Q: How does a nanobody hold a mostly helical site where leucine, valine and tryptophan side chains lie among charged ones? The target is a DUF3263 domain-containing protein from an unclassified Rhodococcus.

Target sequence: MRTTPHSRETFDLVNFAAKWHPYGGASAEEIMVTFGLTPELYELRLGHALDFYRSEQLHLSQELHRNMRSFCWKRVERRERGCTRTATP

Starting nanobody: EVQLVESGGGLVQPGGSLRLSCVGSGRNFGINSVGWYRQAPGQEPEFLARIFPLGVAIYADSVKGRFTISRDLAKSTVYLQMDYLKPEDTAVYYCNALNVYNGNRAWGQGTQVTVSS

A: It has to cover the greasy patches while satisfying nearby charges. At the start, the binder's CDR2 lies against target Leu44, His48 and Trp73, while its Arg50 and Arg105 form salt bridges with target glutamates. Numbering is sequential along each chain, not by an antibody scheme. All structures and effects here are model predictions, plausible but untested.

Q: Is the binder mutation Asn102→Asp likely to gain or lose affinity?

A: Likely neither. Both side chains at this CDR3 position only graze target Leu41. A salt bridge appears elsewhere, between binder Asp61 and target Arg81, but the starting design remains the current lead.

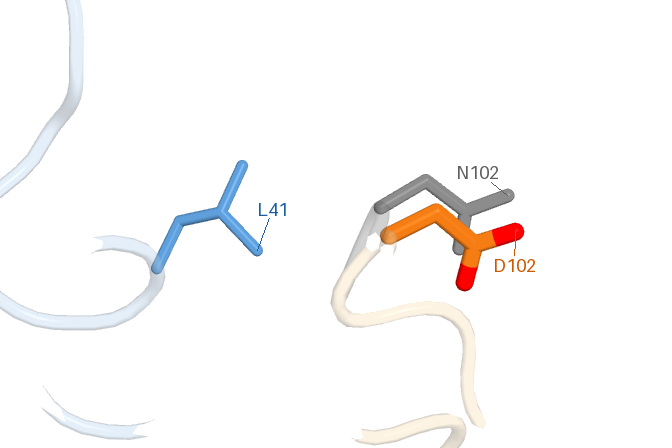
Asn102→Asp near target Leu41, with the old side chain gray, the new one orange and target residues blue. Here and below, any dashes link polar atoms that lie close in one sampled model; the text follows the consensus of the predictions, so the two can differ.

Q: Would a variant with Val56→Tyr and Gly103→Val lose its grip?

A: Yes, its predicted grip loosens. In the lead, CDR2's Val56 rests against target Asp51 and Trp73, and CDR3's Gly103 skims Leu41. The variant has no reliable modelled placement. Both mutations add bulk, and either could be responsible.

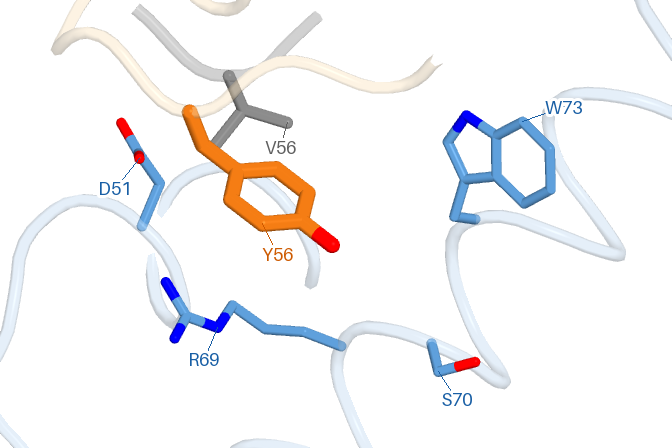
Val56→Tyr with target Asp51, Arg69, Ser70 and Trp73.

Q: Does Phe52→Tyr make the binder stick better?

A: No, predicted binding is worse. The binder's Phe52, in CDR2, sits against target Leu44 and Trp73. Tyrosine adds only a hydroxyl, but this variant's position on the target is uncertain, so contacts cannot explain the loss.

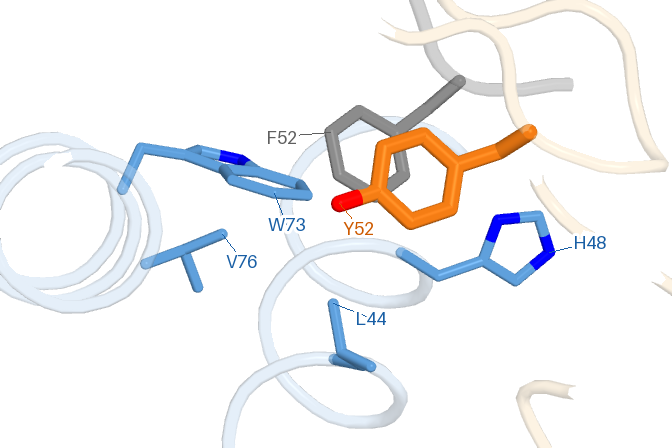
Phe52→Tyr with target Leu44, His48, Trp73 and Val76.

Q: Tell me what Val100→Ile does to affinity.

A: It raises it in the model. Val100, in CDR3, only brushes target Leu41, Leu44 and Arg45, whereas isoleucine settles against His48. Binder Phe52 also gains contact with target Val76. The extra carbon probably fills spare room, and this variant becomes the current lead.

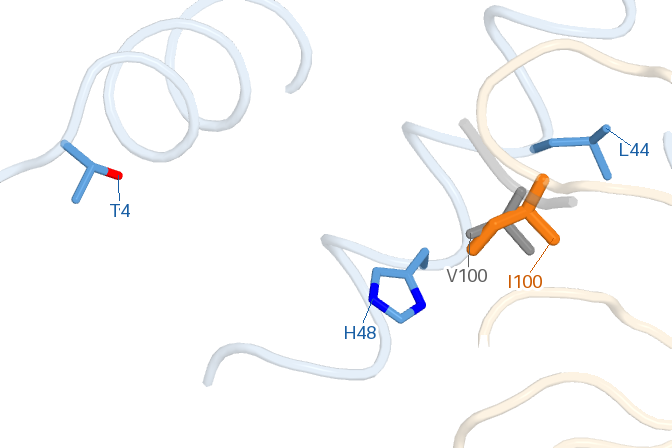
Val100→Ile with target Thr4, Leu44 and His48.

Q: Is Gly103→Met likely to gain or lose affinity?

A: Likely to lose a great deal. Glycine lies lightly beside target Leu41, and methionine leaves no dependable binding arrangement. Since the variant containing Val103 also suffers, the loop may need glycine's small size or backbone freedom.

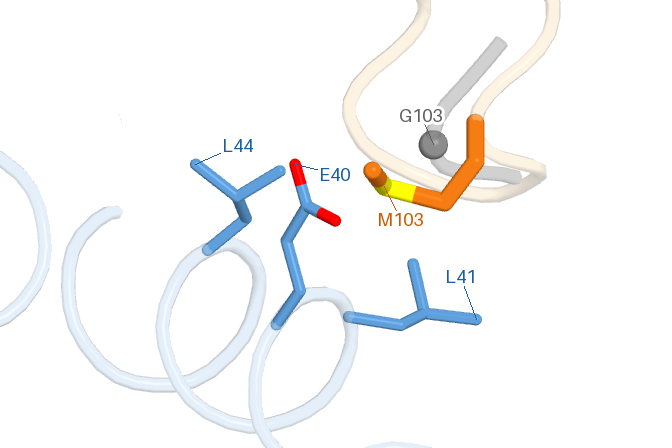
Gly103→Met with target Glu40, Leu41 and Leu44.

Q: Would Phe52→Val with Arg105→Lys loosen the grip?

A: Yes, it is expected to. The lead's Phe52 covers target Leu44, Trp73 and Val76, and its Arg105, in CDR3, bridges to Glu40 and Glu80. The variant cannot be placed with confidence. Valine offers less surface and lysine fewer hydrogen-bond donors, but their effects are inseparable here.

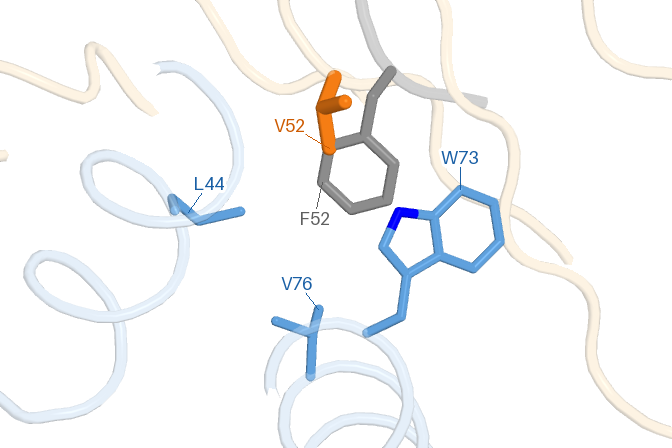
Phe52→Val with target Leu44, Trp73 and Val76.

Q: Does Phe52→His improve binding?

A: No, it worsens predicted binding, and no clear bound arrangement emerges. Histidine's smaller, more polar ring is probably a poorer cover for the hydrophobic patch of target Leu44, Trp73 and Val76.

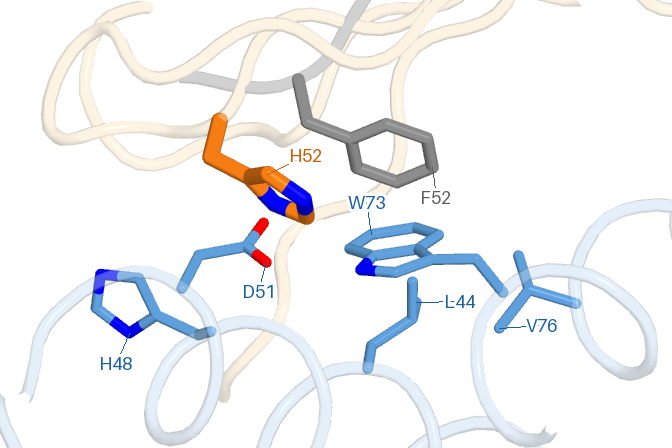
Phe52→His with target Leu44, His48, Asp51, Trp73 and Val76.

Q: What do Tyr59→Arg and Tyr101→Ala together do to affinity?

A: They leave predicted affinity about unchanged, although the binder shifts. In CDR2, Tyr59 grazes target Glu77 and Arg81, and arginine grazes only Glu77. In CDR3, Ala101 gives up the ring's contact with target Arg45 but keeps the backbone hydrogen bond to it, suggesting that the ring is dispensable. The lead stands.

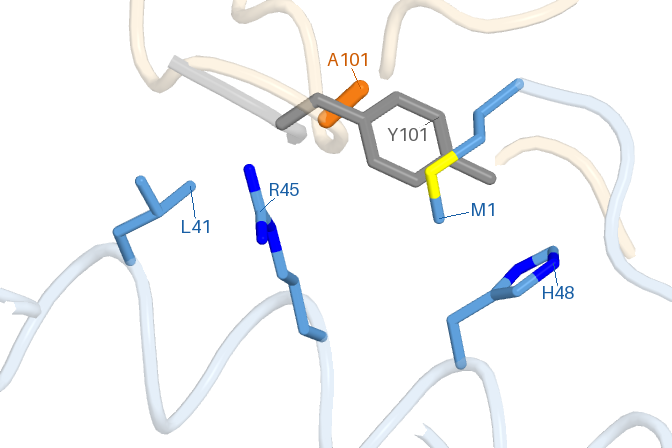
Tyr101→Ala with target Met1, Leu41, Arg45 and His48.

Q: Is Phe52→Leu with Tyr59→Asp likely to gain or lose affinity?

A: Likely to lose heavily, with no trustworthy placement. Phe52 contacts three hydrophobic target residues while Tyr59 hardly reaches the surface, so losing the ring at 52 is the likelier cause. The new negative charge near target Glu77 could also contribute.

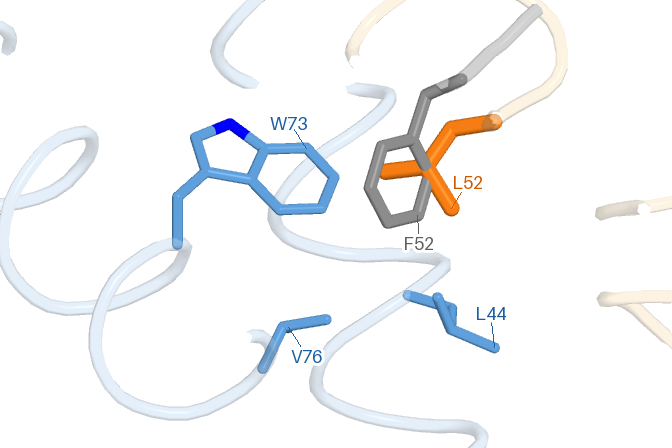
Phe52→Leu with target Leu44, Trp73 and Val76.

Q: Would the Leu98→Met variant lose its grip?

A: Yes, its predicted grip loosens sharply. Leu98, in CDR3, nestles against target Leu44, while the methionine variant finds no convincing fit. Both side chains are hydrophobic, so leucine's branched shape may be what counts.

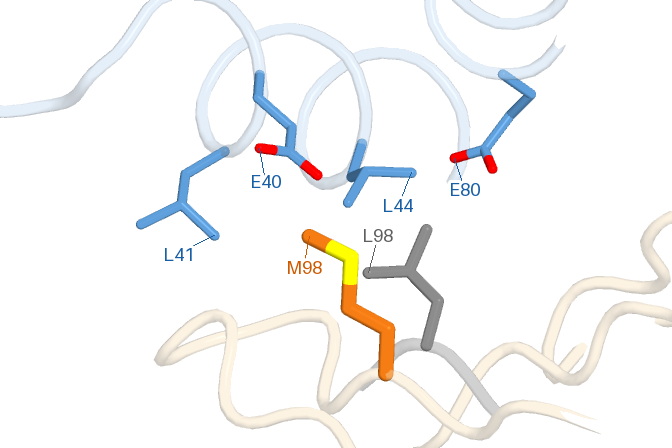
Leu98→Met with target Glu40, Leu41, Leu44 and Glu80.

Q: Does Tyr59→Glu make the binder stick better?

A: No, predicted binding stays roughly where it was, and so does the lead. Glutamate keeps a faint contact with target Glu77 and drops the one with Arg81. This peripheral position seems to tolerate either charge, which casts more suspicion on leucine in the Phe52→Leu, Tyr59→Asp pair.

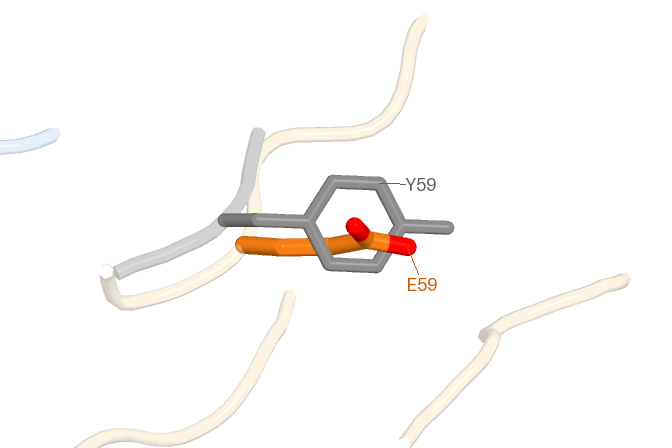
Tyr59→Glu, with no target residue close enough to be drawn.

Q: Tell me what Gly30→Glu with Phe52→Tyr does to affinity.

A: It raises predicted affinity greatly, making this the current lead. Gly30, in CDR1, has no steady contact, whereas glutamate brushes target Arg2 and Thr3. Tyr52 keeps Leu44, Trp73 and Val76 and adds a hydrogen bond to Glu80.

The binder shifts, bringing its Ile31 against target Thr3 and its Ile58 against Glu80, while its Tyr59 backbone hydrogen-bonds to Arg81. Binder Tyr37 loses its bond to Glu80 and contact with Cys83, and binder Phe47 leaves Arg81. Tyr52 alone is unfavorable in the starting design, so its value may depend on Glu30, Ile100 or both. No variant isolates Glu30.

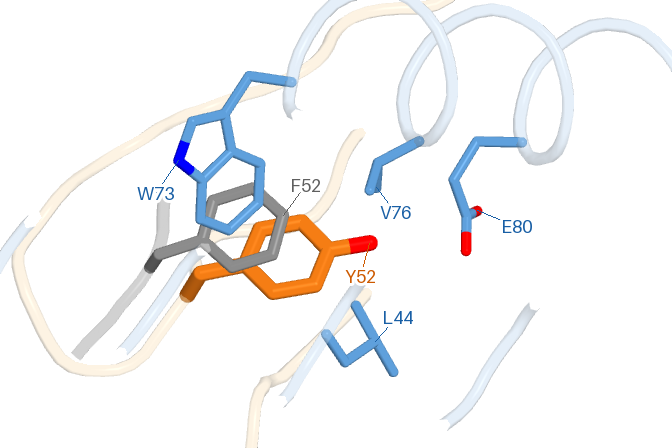
Phe52→Tyr with target Leu44, Trp73, Val76 and Glu80.

Q: Is Ile58→Ser likely to gain or lose affinity?

A: Likely to lose a lot. Ile58, in CDR2, lies across target Val76, Glu77 and Glu80, and with serine the model reaches no firm placement. A short polar side chain probably cannot cover the valine and the glutamates' carbon stems.

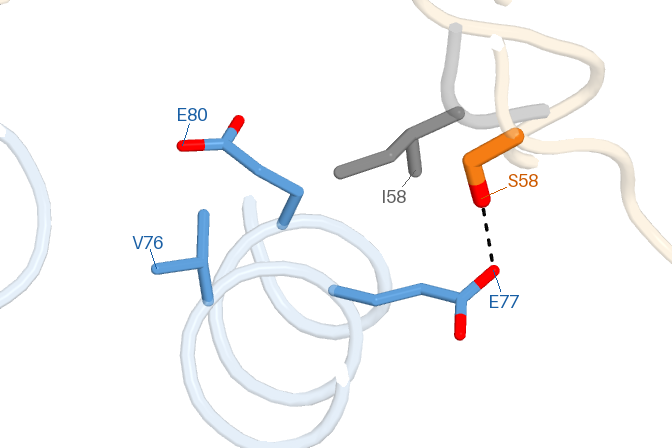
Ile58→Ser with target Val76, Glu77 and Glu80.

Q: Would Val56→Arg loosen the grip?

A: No, the predicted grip tightens. Arginine keeps valine's contact with target Trp73 and adds a salt bridge to Asp51, which apparently outweighs the like charge of nearby target Arg69. Binder Tyr37 regains its bond to Glu80, although binder Ile58 loses contact with Val76 and Glu80. This becomes the current lead.

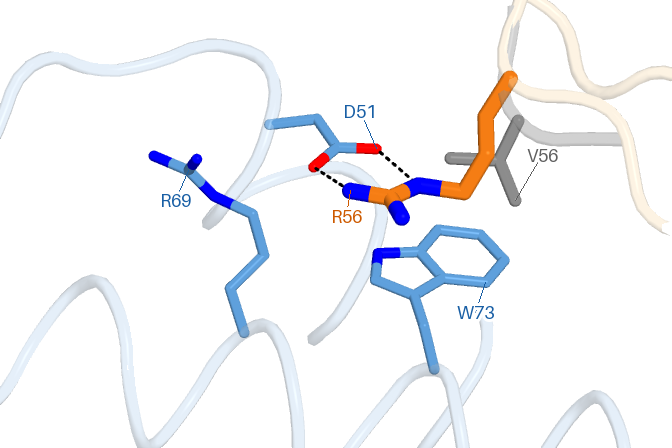
Val56→Arg with target Asp51, Arg69 and Trp73.

Q: Does Ile31→Ser improve binding?

A: No, predicted binding is much the same. This CDR1 residue trades contact with target Thr3 for a light touch on Met1, and binder Ile58 returns to Glu80. The contact with the target's N-terminal loop seems to matter little, and the lead keeps isoleucine.

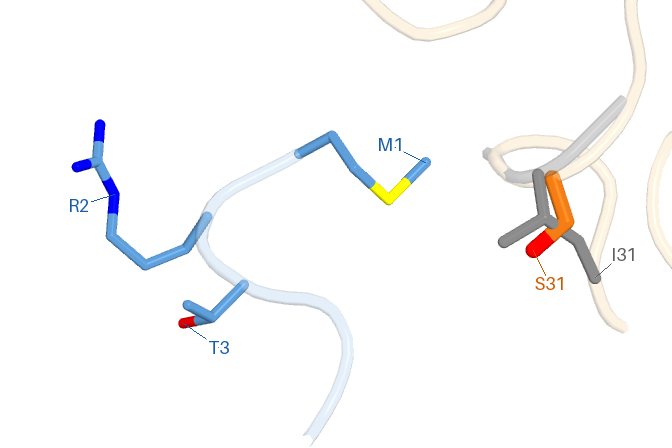
Ile31→Ser with target Met1, Arg2 and Thr3.

Q: What do Arg56→His and Arg105→Leu together do to affinity?

A: They lower predicted affinity steeply. His56 retains target Trp73 but loses the salt bridge to Asp51. Leu105 loses the bridge to Glu40 and makes no steady contact. The binder shifts, its Glu30 leaving Thr3 and its Leu98 leaving Leu44, while its Ile58 regains Val76. Removing two salt bridges is a plausible cause, though each mutation's share is unknown.

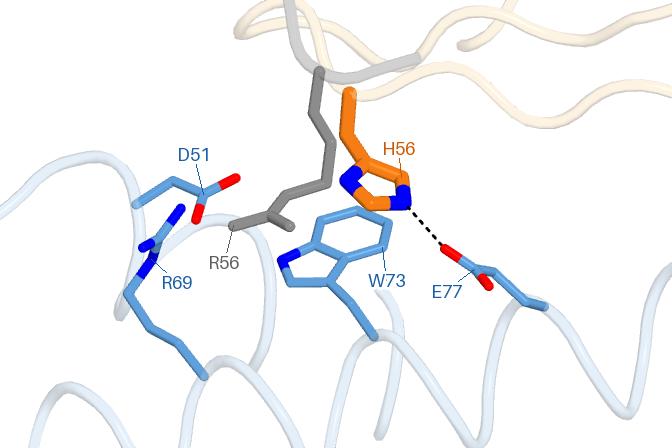
Arg56→His with target Asp51, Arg69, Trp73 and Glu77.

Q: Which design comes out best overall?

A: The one carrying Gly30→Glu, Phe52→Tyr, Val56→Arg and Val100→Ile. It is predicted to bind far better than the start, with a confidently modelled interface.

Final nanobody: EVQLVESGGGLVQPGGSLRLSCVGSGRNFEINSVGWYRQAPGQEPEFLARIYPLGRAIYADSVKGRFTISRDLAKSTVYLQMDYLKPEDTAVYYCNALNIYNGNRAWGQGTQVTVSS

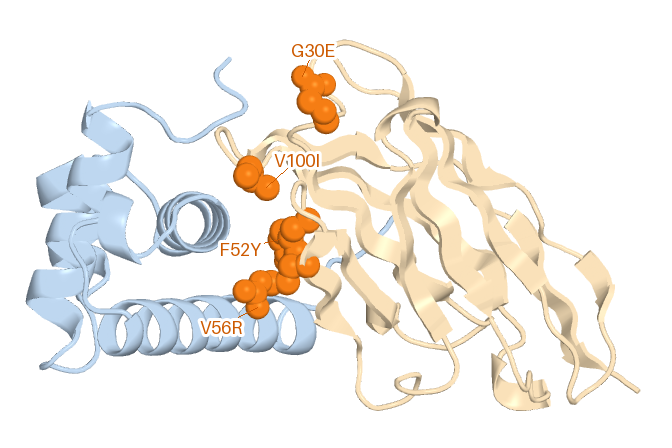
The whole final complex, with the target pale blue, the binder pale orange and side chains that differ from the start as orange spheres.

Q: What does this target want from a binder?

A: The predictions favor a closely fitted hydrophobic center. Binder position 52 needs a six-membered aromatic ring over target Leu44, Trp73 and Val76, with tyrosine favored only in the design that also has Glu30 and Ile100. Branched hydrophobic side chains suit the positions around it: Leu98 against target Leu44, Ile100 against Leu44 and His48, and Ile58 against Glu77.

Around that center, the favored design pairs arginines with the target's acids: Arg56 with Asp51, Arg50 with Glu80 and Arg105 with Glu40. Only Arg56 has its benefit shown in isolation. Binder positions 31, 59, 101 and 102 appear more forgiving.

The predictions argue against smaller side chains at 52, serine at 58, methionine at 98, added bulk at Gly103, and removing the arginines at 56 and 105 together.